Target, a two-component response regulator from Azorhizobium (possibly a single domain of it): MTAPLIAFIDDDPAIGEAIANFFAAYDYEAAVFNDAETFLASTAIDRADCIITDVRLGGMSGLDLLDRLRARPACPPVIVITAFPQDAIRNRALSAGATAFFLKPLPMDELLTSVMQALAKGFDGTQ

Starting nanobody, numbered sequentially along the chain: QVQLQESGGGLVQAGGSLRLSCAASGNSRGIGVMGWYRQAPGKEREFVAAIAWDGITVYADSVKGRFTISRDNAKNTVYLQMNSLKPEDTAVYYCASGFGRYWGQGTQVTVSS

A model of the two together, with the target as the first chain:
Amino acid sequence: MTAPLIAFIDDDPAIGEAIANFFAAYDYEAAVFNDAETFLASTAIDRADCIITDVRLGGMSGLDLLDRLRARPACPPVIVITAFPQDAIRNRALSAGATAFFLKPLPMDELLTSVMQALAKGFDGTQ
Amino acid sequence: QVQLQESGGGLVQAGGSLRLSCAASGNSRGIGVMGWYRQAPGKEREFVAAIAWDGITVYADSVKGRFTISRDNAKNTVYLQMNSLKPEDTAVYYCASGFGRYWGQGTQVTVSS
Repeated sequence: MTAPLIAFIDDDPAIGEAIANFFAAYDYEAAVFNDAETFLASTAIDRADCIITDVRLGGMSGLDLLDRLRARPACPPVIVITAFPQDAIRNRALSAGATAFFLKPLPMDELLTSVMQALAKGFDGTQ
Repeated sequence: QVQLQESGGGLVQAGGSLRLSCAASGNSRGIGVMGWYRQAPGKEREFVAAIAWDGITVYADSVKGRFTISRDNAKNTVYLQMNSLKPEDTAVYYCASGFGRYWGQGTQVTVSS
């Protein structure tokens, strides 16, 4: 069993690096992607135990990504983040099945709590 | 490698309290988040509570307000204080760390009516 994998999709590489460093302190692995398309083509789509995506990306939006992920037979929890406090974006994300929604700058303790809760469902005794 | 040792299980009457301990030994990788799971007879293992090294906690809805998780980083030990126990809390309680990579052997908690 490997470390839980968090996929993080955001086109700002400074945010991606900060997220990877933050989760590493809690023994989580983070795979960082600058766009949805690269994530969808990667092995992380089948390995991620939790997905965090920004709404505004250079290609497909994070909300379009959420719709595609939720259409799959198995979809891990998806957390949506954004810099823009539009009620319509929040409502769309939650209605589409996002597990949580956060505004930037990210409340890192609340984000960690949401990820811990998401990952808690997946642990099973196999030792 | 991380080894986990639970203690503190037992038989208690409904409404009572019990405190579980889980001591971790081995290297420090994999204990950033530690937690408790439980498995009742005939049911799947379910999450109870987790705590990060810096004190951030998460609880299952069924135990909020009754159970408190805490940790002593100097001893690499996590505690589960269980108050207001109910018969439905009867289960084998497992300590877990390393993202579910490391599990204890489990300790039985039995709550009589």

Every structure and binding outcome here is a computational prediction, and none comes from an experiment.

## Round 1: position 32

What does G32K do in the binder's CDR1, where the glycine forms a backbone hydrogen bond with target D27?

Result: It is predicted to weaken binding. The variant has no reliable pose, so its contacts cannot tell us why. The starting design remains the running best.

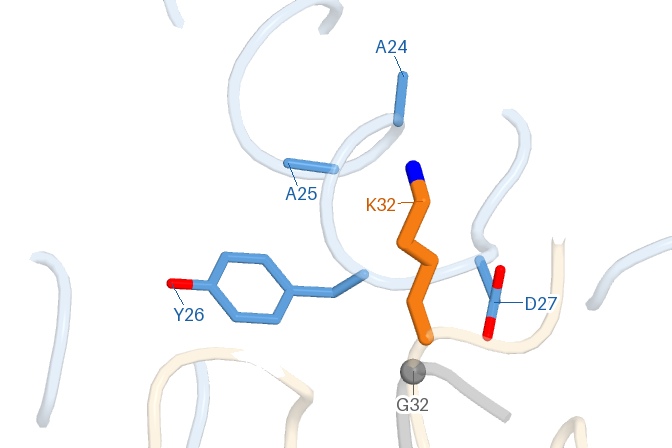
G32K near target A24, A25, Y26 and D27, with the old side chain gray, the new one orange and target residues blue. Throughout, dashed lines are the polar contacts of just the one model drawn; the text follows the consensus of the predictions, so the two can differ.

## Round 2: position 52

In CDR2, the binder's A52 rests against target Y26 and M116. How does A52I fare?

Result: The substitution is predicted to destabilize the complex and is dropped. No dependable pose emerges; the branched isoleucine may be too large for the space alanine occupies.

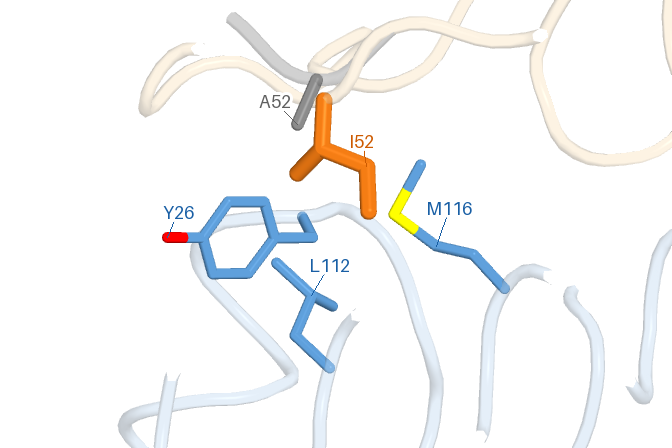
A52I overlaid on the earlier pose, with target Y26, L112 and M116.

## Round 3: position 31

The binder's I31, in CDR1, makes a backbone hydrogen bond to target D27. What happens with I31V?

Result: Predicted binding is essentially unchanged, and I31 stays. Valine keeps the bond, which presumably does not need the extra carbon.

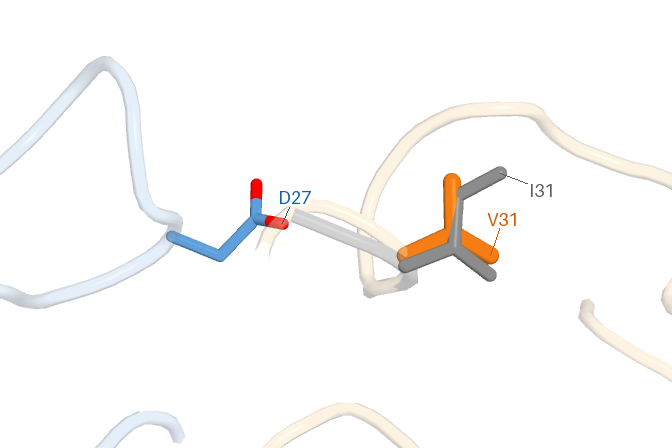
I31V beside target D27.

## Round 4: position 30

Binder G30 also has a backbone hydrogen bond to target D27. What should we expect of G30Y?

Result: Tyrosine is predicted to weaken binding, so glycine is retained. The pose is uncertain, but the loop may need glycine's flexibility or lack room for a ring.

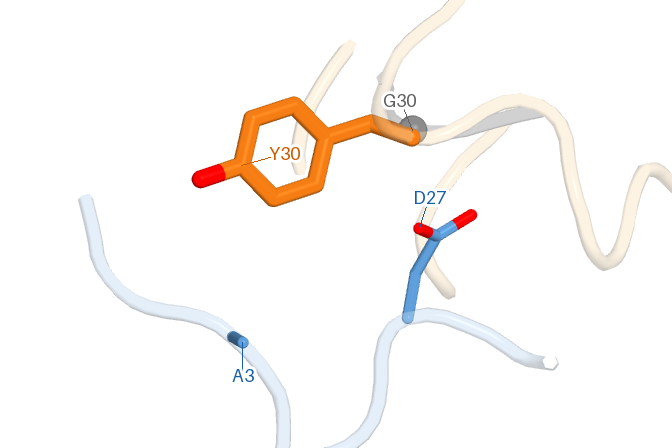
G30Y with target A3 and D27.

## Round 5: position 32

How does G32V affect the binder, given the glycine's backbone bond to target D27?

Result: Valine is predicted to destabilize the complex and is set aside. As with lysine, no trustworthy pose is found, suggesting that this version of CDR1 accommodates a side chain here poorly.

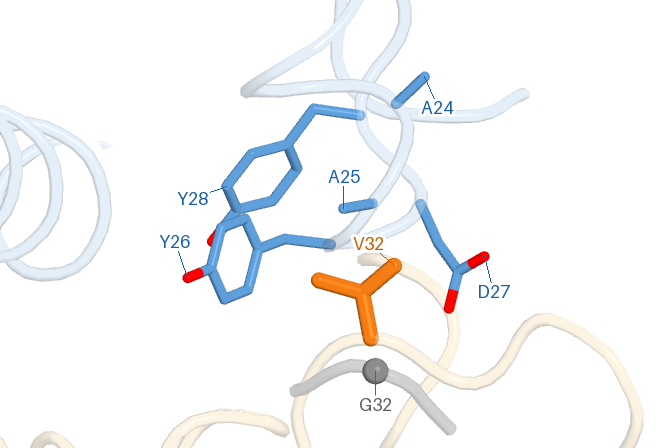
G32V overlaid on the earlier pose, with target A24 through Y28.

## Round 6: position 31

Binder I31 holds target D27 through a backbone bond. What does I31Y change?

Result: Binding is predicted to stay about level, and the running best stands. Tyrosine only grazes target D27, and binder I56 loses its contact with target L112. Since valine and tyrosine are both tolerated, this side chain probably contributes little.

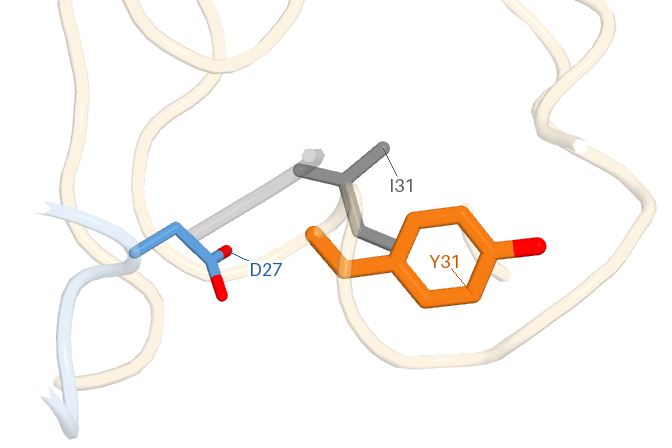
I31Y beside target D27.

## Round 7: position 56

The binder's I56, in CDR2, lies against target D109 and L112. How does I56K play out?

Result: The lysine is predicted to weaken binding and is not kept. Its placement is unresolved. A nearby aspartate might seem a natural partner, but losing isoleucine's hydrophobic contact with the leucine may cost more than any charge pairing returns.

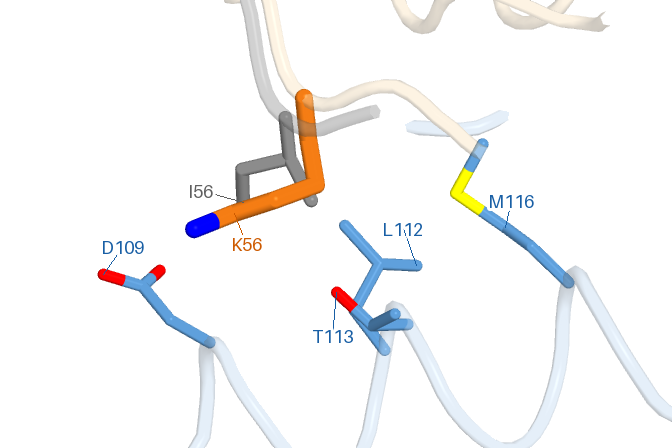
I56K with target D109, L112, T113 and M116.

## Round 8: position 101

In CDR3, binder R101 just brushes target M1. What comes of R101T?

Result: The predicted stability of the complex hardly moves, so arginine stays. Threonine makes only glancing contact with target M1 and T2, which suggests a peripheral position.

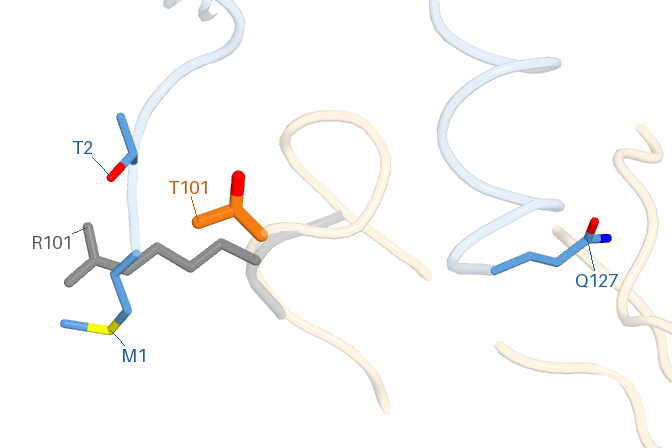
R101T with target M1, T2 and Q127.

## Round 9: position 52

What about A52L, replacing the binder alanine that touches target Y26 and M116?

Result: Leucine is predicted to destabilize the complex, and alanine remains. Again there is no convincing pose. Two differently branched side chains have the same effect, pointing to size as the likely problem.

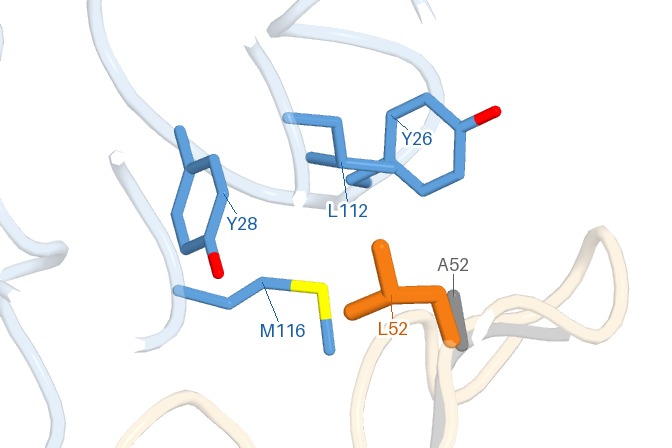
A52L overlaid on the earlier pose, with target Y26, Y28, L112 and M116.

## Round 10: position 58

Binder V58, in CDR2, meets T113, M116 and Q117 on a target helix. Where does V58L take us?

Result: No real change in binding is predicted, and the substitution is left behind. Leucine keeps target M116 and Q117 but loses T113, so extra bulk apparently buys nothing.

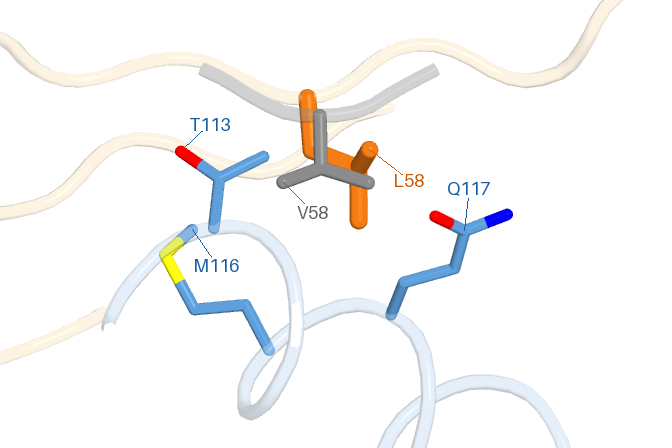
V58L with target T113, M116 and Q117.

## Round 11: position 57

The binder's T57, also in CDR2, has only a faint contact with target T113. What does T57W do?

Result: Predicted binding stays much the same, and threonine is retained. Even tryptophan merely skims target T113, probably because this side chain points away from the interface.

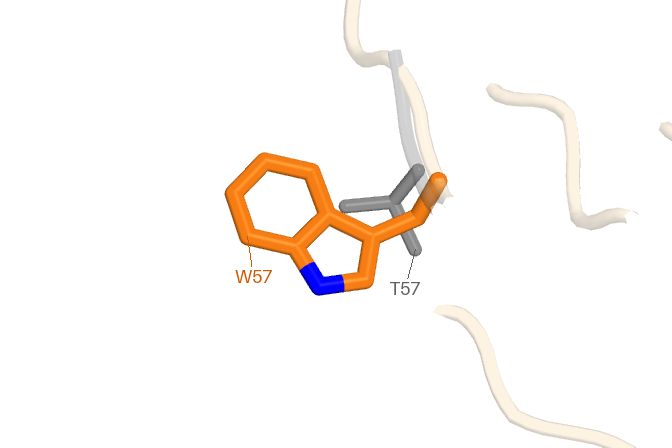
T57W, with no target residue close enough to be drawn.

## Round 12: position 32

Binder G32 still has its backbone bond to target D27. How does G32L compare?

Result: It is predicted to weaken binding, leaving the starting design as the running best. No reliable pose appears. Charged and hydrophobic replacements behave alike in this background, so the difficulty may lie in the loop's shape.

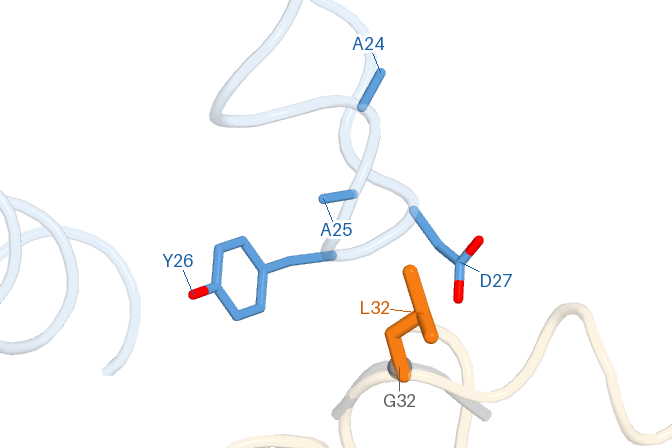
G32L overlaid on the earlier pose, with target A24 through D27.

## Round 13: position 33

In CDR1, binder V33 sits against target Y26 and Y28. What is the effect of V33I?

Result: Isoleucine is predicted to stabilize the complex, and this variant becomes the running best. It keeps both tyrosines and also reaches target M116. The added carbon probably fills out a hydrophobic patch while preserving valine's branched shape.

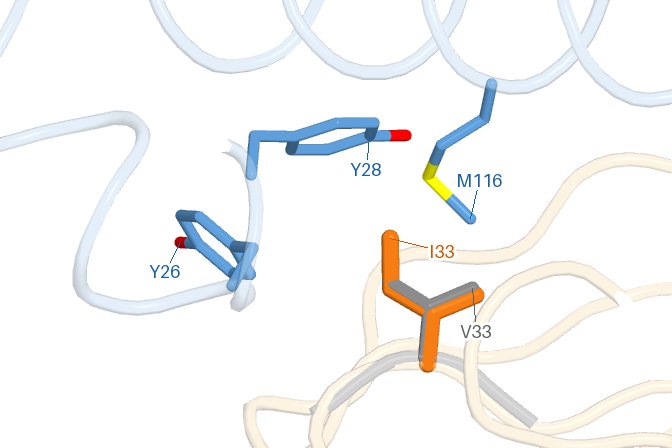
V33I with target Y26, Y28 and M116.

## Round 14: position 99

In the running best, F99 of CDR3 contacts target P4, D27 and Y28. What follows from F99I?

Result: Binding is predicted to be about the same, so phenylalanine stays. Isoleucine holds target P4 and Y28 and trades D27 for L119, a hydrophobic contact that may make up for the missing ring.

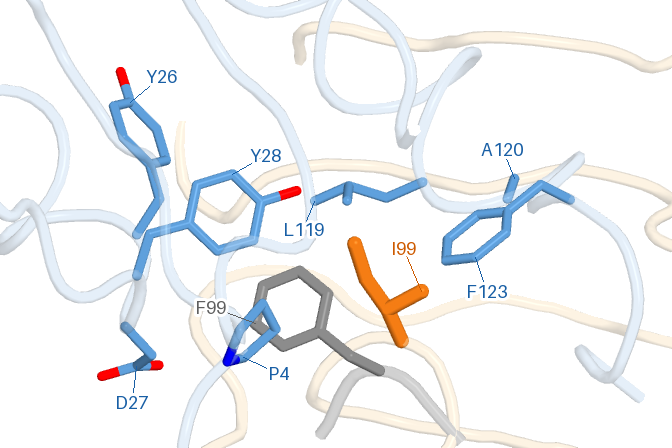
F99I with target P4, Y26, D27, Y28, L119, A120 and F123.

## Round 15: position 32

The running best carries V33I, and its G32 has a backbone hydrogen bond to target D27. What does G32K do here?

Result: It is predicted to strengthen binding greatly, making G32K+V33I the running best. Lysine lies along target Y26 and D27, while binder I33 gives up its contact with that tyrosine. Lysine's hydrocarbon stem suits an aromatic neighbor, and its positive tip suits an aspartate.

The only difference from round 1 is V33I, so the predicted effect of lysine depends on the residue next door. Perhaps isoleucine seats the loop so that lysine can fit.

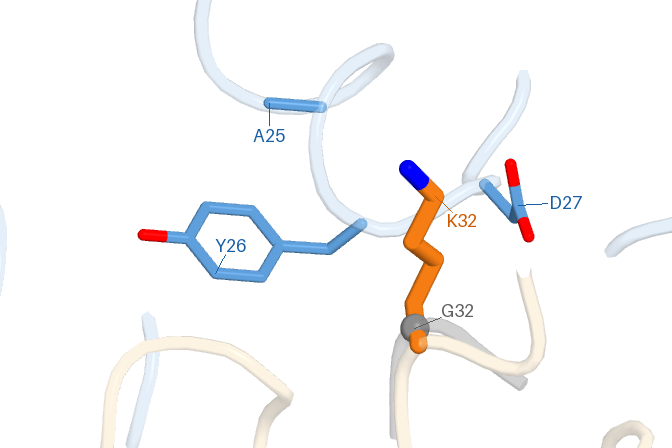
G32K with target A25, Y26 and D27.

## Round 16: position 98

Binder G98, in CDR3, has no consistent contact with the target. How does G98L turn out?

Result: Leucine is predicted to destabilize the complex and is discarded. It only grazes target D27, while binder F99 leaves that aspartate and picks up target M116, L119 and A120. The loop seems to shift into a less favorable arrangement despite these new contacts.

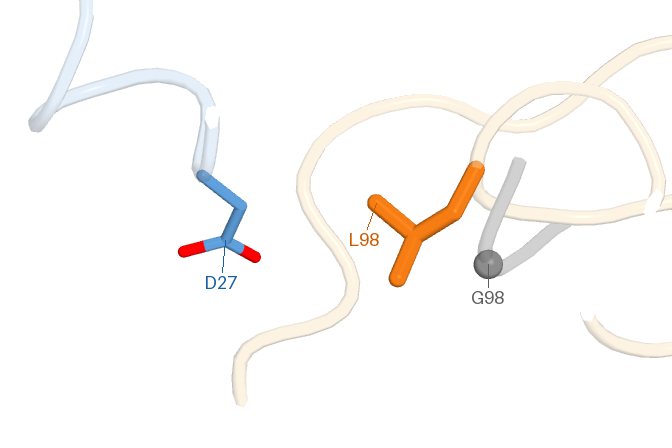
G98L beside target D27.

## Round 17: position 99

Binder F99 touches target P4, D27, Y28 and F123 in the running best. What does F99I do in this setting?

Result: The substitution is predicted to weaken binding sharply, and phenylalanine is kept. Isoleucine retains only target P4 and Y28. Compared with round 14, there is an aromatic contact with target F123 to lose and no L119 contact in exchange, which may explain why the ring matters more once G32K is present.

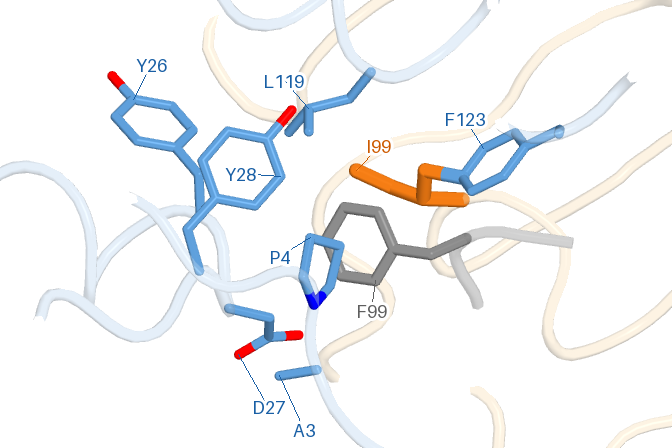
F99I with target A3, P4, Y26, D27, Y28, L119 and F123.

## Round 18: position 58

Binder V58 rests on target T113, M116 and Q117. What happens with V58A?

Result: Alanine is predicted to stabilize the complex and joins the running best. It keeps target M116 and Q117. Binder T57 and Y59 gain backbone hydrogen bonds to target T113 and Q117, respectively, and binder Y37 now presses against target A120. The smaller side chain probably lets this strand settle closer to the helix, an opening that leucine did not provide.

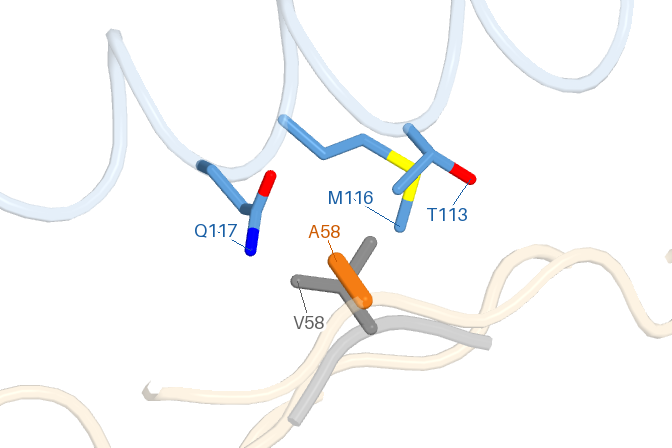
V58A with target T113, M116 and Q117.

## What the predictions favor

The best design overall is G32K+V33I+V58A. It is predicted to bind far more strongly than the starting nanobody, and its interface is modelled with confidence.

Final sequence: QVQLQESGGGLVQAGGSLRLSCAASGNSRGIKIMGWYRQAPGKEREFVAAIAWDGITAYADSVKGRFTISRDNAKNTVYLQMNSLKPEDTAVYYCASGFGRYWGQGTQVTVSS

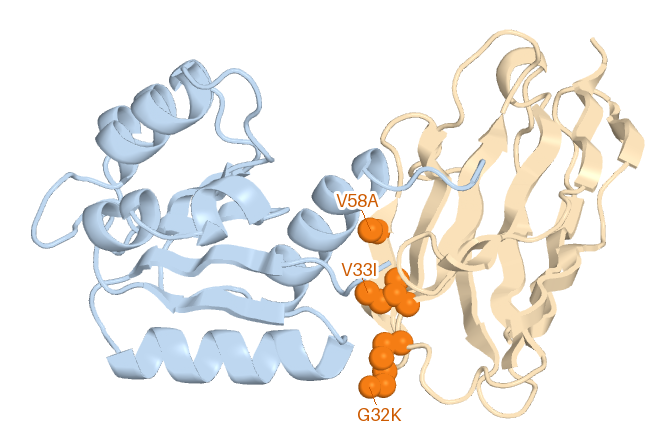
The final complex, with the target pale blue, the binder pale orange and the side chains that differ from the start as orange spheres.

The interface centers on target Y26, D27 and Y28, together with the stretch from D109 to F123. In the binder's CDR1, the predictions favor isoleucine at 33, against target Y28 and M116, paired with lysine at 32, which forms a salt bridge with target D27 in the final model. In CDR2 they favor alanine at 52 and 58 and hydrophobic isoleucine at 56. In CDR3 they favor glycine at 98 and phenylalanine at 99, whose ring spans target P4, Y28 and F123.

Several binder residues support the modelled interface but were never varied. W53 and D54 hydrogen-bond to the target's A25 backbone and Y26, respectively. In the binder's framework, Y37 bonds to the backbone of target A120, F47 rests on that same alanine, and Y37 and W103 contact target F123.

The predictions argue against tyrosine at binder position 30, larger hydrophobic residues at 52, lysine at 56, leucine at 98 and, once K32 is present, isoleucine at 99. They also disfavor every replacement tried for G32 while valine occupies 33. The side chains tried at 31, 57 and 101 make little predicted difference. Because the effects at 32 and 99 depend on the rest of the binder, a substitution is worth revisiting whenever the residues around it change.